User: The target is a MafI family immunity protein from Pseudomonadota: MENEIQRTIISLIQRFRGRLADELLDDYQSTAEHGEWGVAFENLCEQLFEFDVFPSEQEFQNICELGESMKIDPQKWCFLAPPKS

The starting binder is a nanobody: QVQLQESGGGLEQAGDSLRLSCAASGLNFELYPMGWFRQAPGKEREFVAYISPEGRLTYYTNSVKGRFTISRDNAKNTVYLQMNSLKPEDTAVYYCARLPLLGDYDLEEDYDYWGQGTQVTVSS

Predicted starting complex, target first:
Amino acid sequence: MENEIQRTIISLIQRFRGRLADELLDDYQSTAEHGEWGVAFENLCEQLFEFDVFPSEQEFQNICELGESMKIDPQKWCFLAPPKS
Amino acid sequence: QVQLQESGGGLEQAGDSLRLSCAASGLNFELYPMGWFRQAPGKEREFVAYISPEGRLTYYTNSVKGRFTISRDNAKNTVYLQMNSLKPEDTAVYYCARLPLLGDYDLEEDYDYWGQGTQVTVSS
């Protein structure tokens, strides 16, 4: 599970290449590689909001699954939900 | 290592309600999303419903939206499918399944553990 969460967070971070600055994403990847998975996740979510990067439905599904699996307070990520169609 | 067992299927009349249960054994049930699929005679298995690990996110195929509700009780390691306003078109074998993190919720090949299925038959 722990190696799976780390790989999964890093995969999520890479998904946003081209939409957030590489410097930010490199920092979050390094944070995750050093075992700070929750910090990396929360930082990613904050910067997506700050820079108006809107996750797709699939990307939000991924964010929700990771947030829930890591038991992170939904207030740290739920604001990224795409509008209902 | 993970085992899933559906129950609650049966013969119903159109308009009736039925609740399916899926009991899970094995570690870490609460860390994974879950789904329900169904396979009607002569058709491919199709996605029915998805629920995230703590239940905050659910998805449904269009033909069941508003009639079916997926839920879970992580303390009991159980996923449910409440099926209201049943139609003959809902006749199928229903399967529960576990989705690894980041899998596509509507792609059956992404699910790694499957129950053996429970038959639901709806007559007019």

Where do they meet?

Model: At a mostly helical, acidic site. The binder's CDR1 lies by target Met1, Glu4 and Ser69, CDR2 runs from target Glu57 to Trp77, and all three loops meet target Glu65. Numbering is sequential along each chain, not an antibody scheme. Every structure and binding effect here is a computational prediction, not a measurement.

User: Could mutating the binder's glycine 103 to arginine cost it some grip on the target?

Model: No, the predicted grip tightens, and this variant becomes the current lead. This CDR3 position keeps its backbone hydrogen bond to target Gln61, while binder Leu102 gains contact with target Leu66. The arginine side chain finds no direct partner, though its charge may suit the acidic surroundings.

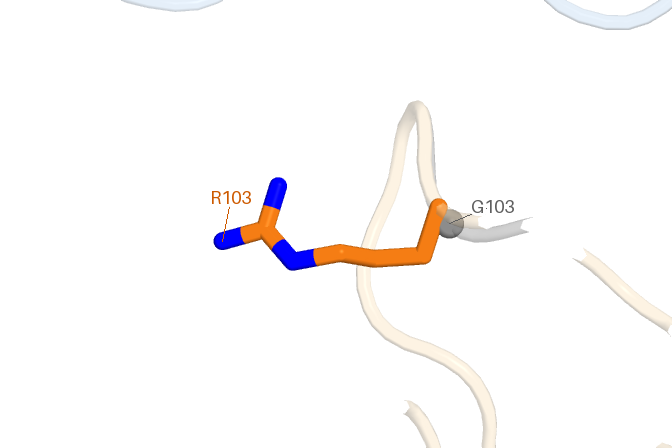
Glycine 103 to arginine, with the old residue gray and the new orange; target residues are blue in the close-ups, but none is near enough here. These views use one predicted model apiece and draw its polar contacts as dashes; some don't hold up in repeat predictions, and the text doesn't count them.

User: Does leucine 99 to histidine improve binding?

Model: No, predicted binding is far worse. Either residue only grazes target Gln61 and Glu65, but binder Leu101 loses target Ser69 and binder Leu102 loses target Leu66. Leu99 may support CDR3 in a way a polar ring cannot.

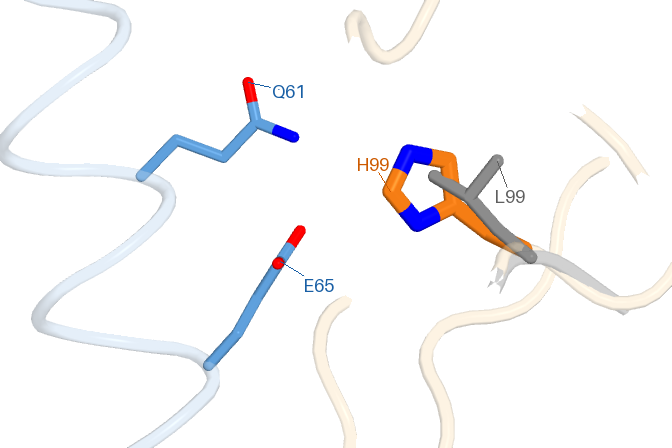
Leucine 99 to histidine, beside target Gln61 and Glu65.

User: How does proline 33 to threonine alter recognition of the target?

Model: Predicted recognition worsens sharply. Pro33 in CDR1 rests against target Glu65, whereas the threonine variant cannot be placed reliably on the target. Proline's rigid ring may hold the loop in shape.

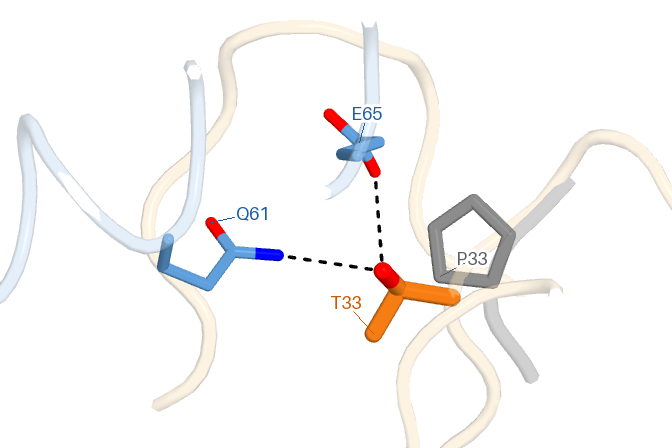
Proline 33 to threonine, near target Gln61 and Glu65.

User: What's the binding outcome of glutamate 54 to aspartate together with leucine 57 to phenylalanine?

Model: A large predicted reduction. In the current lead's CDR2, Glu54 forms a salt bridge with target Lys71, and Leu57 sits against target Gln61 and Cys64. The variant has no dependable binding geometry. Shorter reach at 54 or extra bulk at 57 could be responsible, but the two cannot be separated.

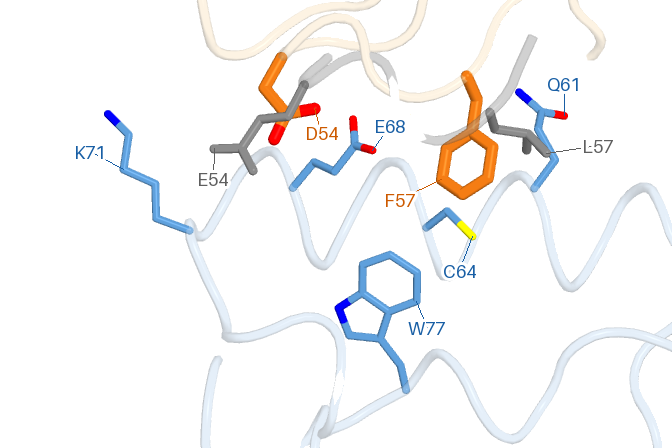
Glutamate 54 to aspartate and leucine 57 to phenylalanine, with target Gln61, Cys64, Glu68 and Lys71.

User: Could proline 33 to lysine weaken the grip?

Model: Yes, the predicted grip loosens greatly, again with no trustworthy placement. Lysine might in principle pair with target Glu65, but both replacements suggest that proline's compact shape matters more here.

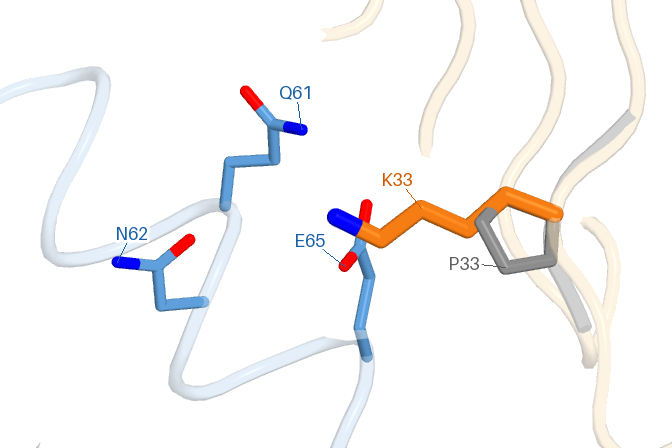
Proline 33 to lysine, laid onto the earlier design's pose near target Gln61, Asn62 and Glu65.

User: Does arginine 56 to leucine improve binding?

Model: No, it makes predicted binding worse. Leucine keeps this CDR2 position's backbone hydrogen bond to target Glu68 and its contact with target Trp77, and adds packing against target Glu68 and Pro74. Those contacts don't explain the decline, though losing a positive charge near Glu68 might contribute.

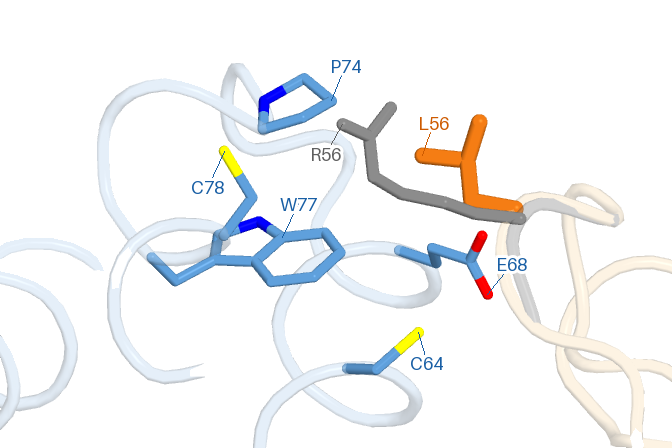
Arginine 56 to leucine, by target Glu68, Pro74 and Trp77.

User: How does proline 100 to asparagine alter recognition?

Model: It worsens in the prediction. Pro100 only brushes target Glu4 and Glu65, and asparagine makes no lasting contact. Neighbouring binder Leu101 loses target Glu65 and Ser69, so the proline probably helps position it.

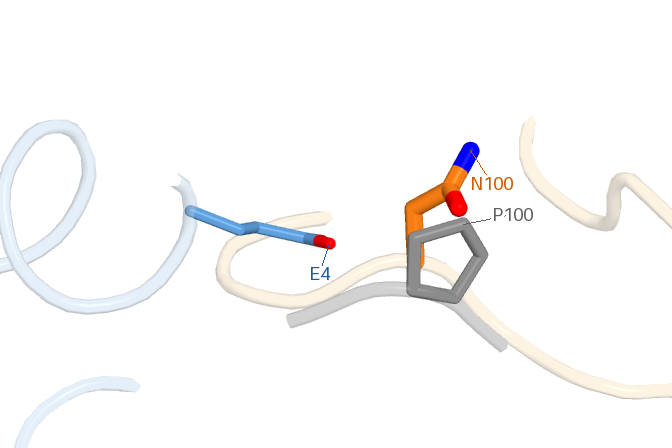
Proline 100 to asparagine, near target Glu4.

User: What's the outcome of glutamate 54 to tyrosine?

Model: A reduction in predicted binding. Tyrosine retains the packing and backbone hydrogen bond with target Glu68 and removes a close pairing of negative charges there. It also gives up the salt bridge to target Lys71, which seems to matter more.

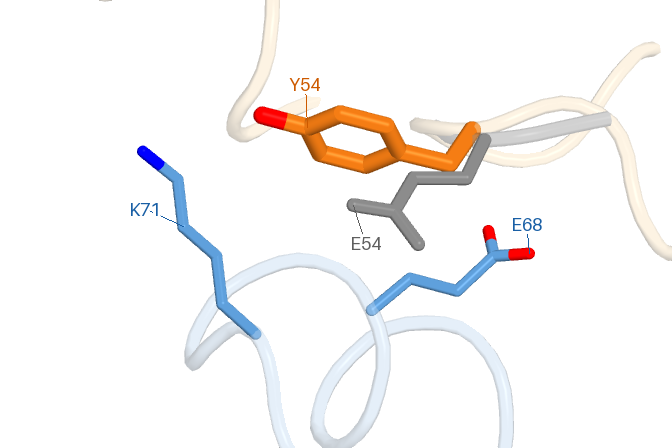
Glutamate 54 to tyrosine, with target Glu68 and Lys71.

User: Could arginine 56 to lysine cost some grip?

Model: Yes, the predicted grip loosens greatly, and no reliable arrangement emerges. Lysine keeps the charge yet fares worse than leucine, so charge alone is not enough. Arginine's flat guanidinium group may be particularly suited to the surface around target Trp77.

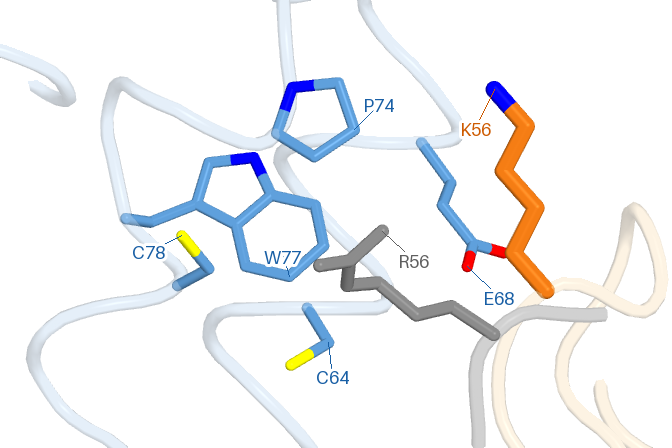
Arginine 56 to lysine, by target Glu68, Pro74 and Trp77.

User: Does leucine 57 to arginine improve binding?

Model: No, predicted binding is much worse. Arginine still touches target Cys64 but loses target Gln61, as does binder Tyr50. Binder Arg56 also loses its backbone hydrogen bond to target Glu68 and its contact with target Trp77. Despite new packing elsewhere, a long, charged side chain appears to unsettle CDR2.

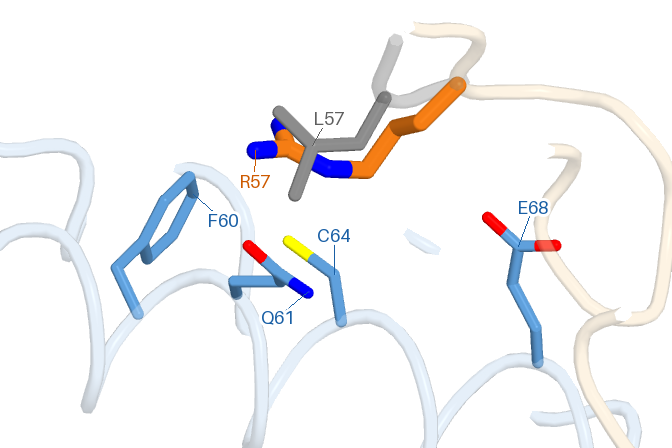
Leucine 57 to arginine, with target Phe60, Gln61, Cys64 and Glu68.

User: How does tyrosine 50 to serine alter recognition?

Model: Predicted recognition worsens greatly. In CDR2, Tyr50 lays its ring against target Gln61 and hydrogen-bonds to target Glu65. Serine, apparently too short, does neither. Binder Leu102 also loses its backbone hydrogen bond to Glu65 and its contact with target Leu66.

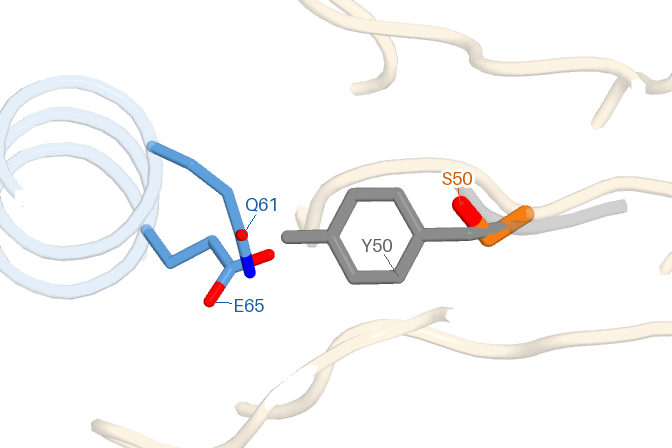
Tyrosine 50 to serine, beside target Gln61 and Glu65.

User: What's the outcome of tyrosine 105 to arginine?

Model: A predicted improvement, making this the current lead, with arginines at 103 and 105. Tyr105 in CDR3 hardly reaches target Gln61, whereas arginine hydrogen-bonds to it and forms a salt bridge with target Glu57. These gains seem to outweigh the loss of binder Arg103's backbone hydrogen bond to Gln61.

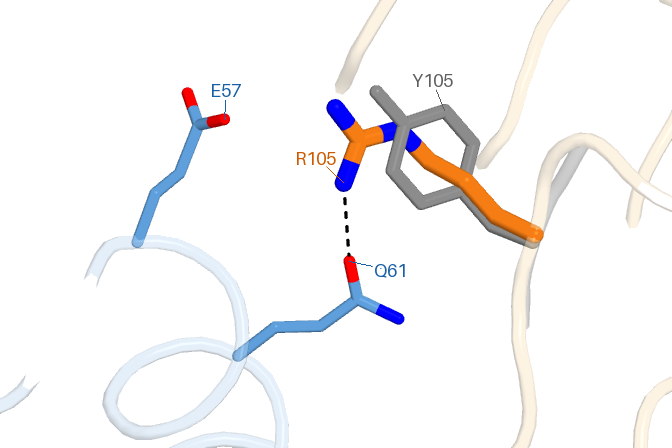
Tyrosine 105 to arginine, with target Glu57 and Gln61.

User: Could tyrosine 50 to leucine weaken the grip?

Model: Yes, the predicted grip is far looser. Leucine only skims target Gln61 and Glu65, and has no hydroxyl for the hydrogen bond. Neighbouring contacts rearrange, with binder Leu57 trading target Gln61 for Phe60. Together with serine, this suggests the position needs both tyrosine's ring and its polar tip.

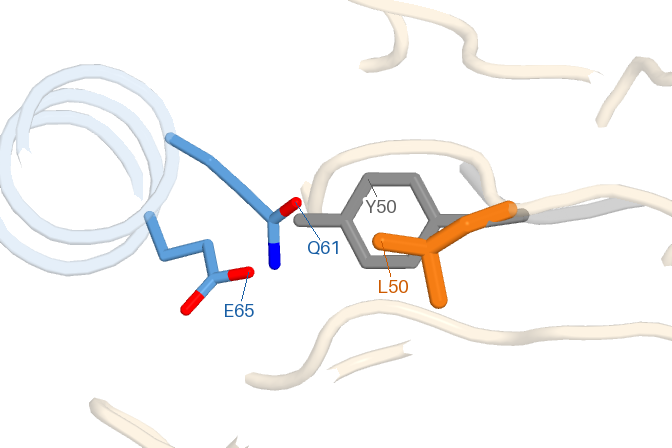
Tyrosine 50 to leucine, beside target Gln61 and Glu65.

User: Does leucine 31 to alanine, combined with leucine 102 to asparagine, improve binding?

Model: Yes, predicted binding improves, and both mutations join the current lead. In CDR1, Ala31 keeps the backbone hydrogen bond to target Ser69 but packs against target Met1 instead. In CDR3, Asn102 gives up target Leu66, stays against target Thr8 and Asn62, and adds hydrogen bonds to the Asn62 backbone and to target Glu65. Binder Glu30 also gains a salt bridge with target Lys71. An amide plausibly suits these polar neighbours, but neither mutation can be credited alone.

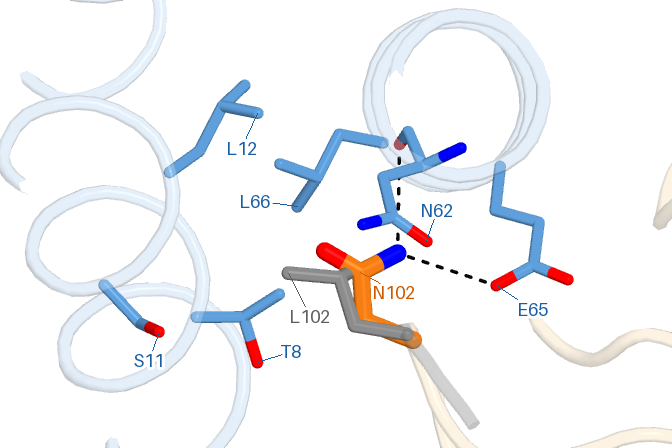
Leucine 102 to asparagine, among target Thr8, Asn62, Glu65 and Leu66.

User: How does proline 53 to histidine alter recognition?

Model: Predicted recognition worsens sharply. Pro53 in CDR2 nestles against target Glu65 and Glu68, while histidine offers just a backbone hydrogen bond to Glu68. Despite gains elsewhere, binder Glu30 loses target Lys71 and binder Ala31 loses target Met1 and Ser69, suggesting that the larger ring displaces CDR1.

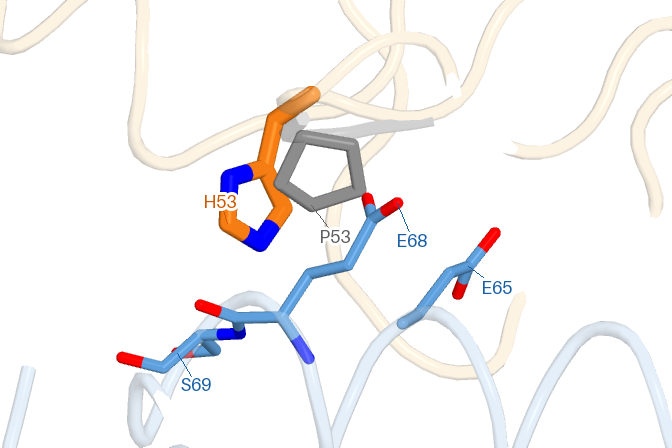
Proline 53 to histidine, near target Glu65, Glu68 and Ser69.

User: What's the outcome of asparagine 28 to leucine?

Model: A large reduction in predicted binding. Leucine packs against target Met1, which Asn28 in CDR1 scarcely touches. However, binder Arg56 loses target Cys64, binder Leu57 loses target Phe60, and binder Asn102 loses its bond to the target Asn62 backbone. The local contacts don't explain these distant losses.

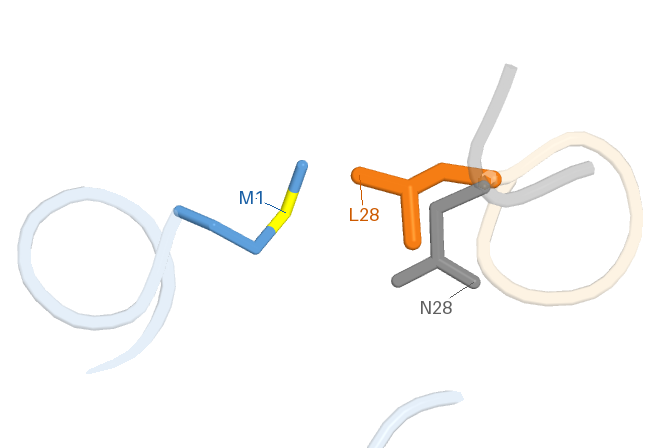
Asparagine 28 to leucine, beside target Met1.

User: Which design is best overall?

Model: The one combining Ala31, Asn102, Arg103 and Arg105. It has a confidently modelled interface and is predicted to bind far better than the start.

Its sequence is: QVQLQESGGGLEQAGDSLRLSCAASGLNFEAYPMGWFRQAPGKEREFVAYISPEGRLTYYTNSVKGRFTISRDNAKNTVYLQMNSLKPEDTAVYYCARLPLNRDRDLEEDYDYWGQGTQVTVSS

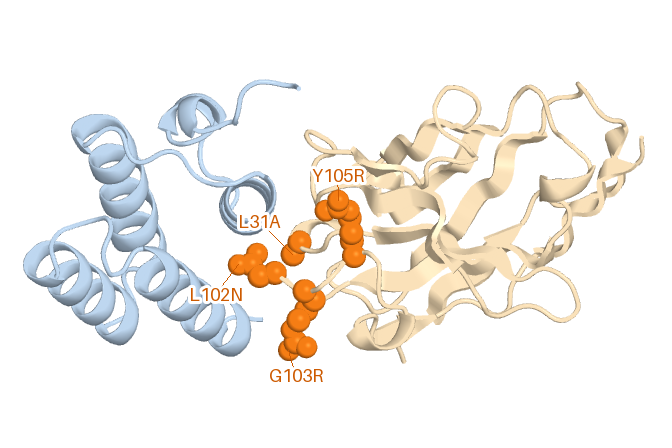
The final complex, with the target pale blue, the binder pale orange and side chains that differ from the start as orange spheres.

User: What does this target want from a binder?

Model: The predictions favor a core built around target Gln61, Glu65 and Glu68. On the binder, that means tyrosine at 50 for packing and hydrogen bonding, compact prolines at 33 and 53, and hydrophobic leucine at 57. Beside them, glutamate at 54 pairs with target Lys71, and arginine at 56 lies against target Trp77.

In CDR3 they favor keeping Leu99 and Pro100, probably for loop shape, and placing arginines at 103 and 105. The final model keeps Arg105's hydrogen bond to target Gln61 but not its salt bridge, and puts Arg103 near the like-charged target Arg7, so charge pairing is an incomplete explanation. Small Ala31 and polar Asn102 are supported only as a pair.

The predictions argue against replacing those prolines, shrinking Tyr50, putting arginine at 57, or treating lysine as a stand-in for Arg56. They also warn against chasing extra hydrophobic contact, since leucine at 28 or 56 adds local packing yet lowers predicted binding.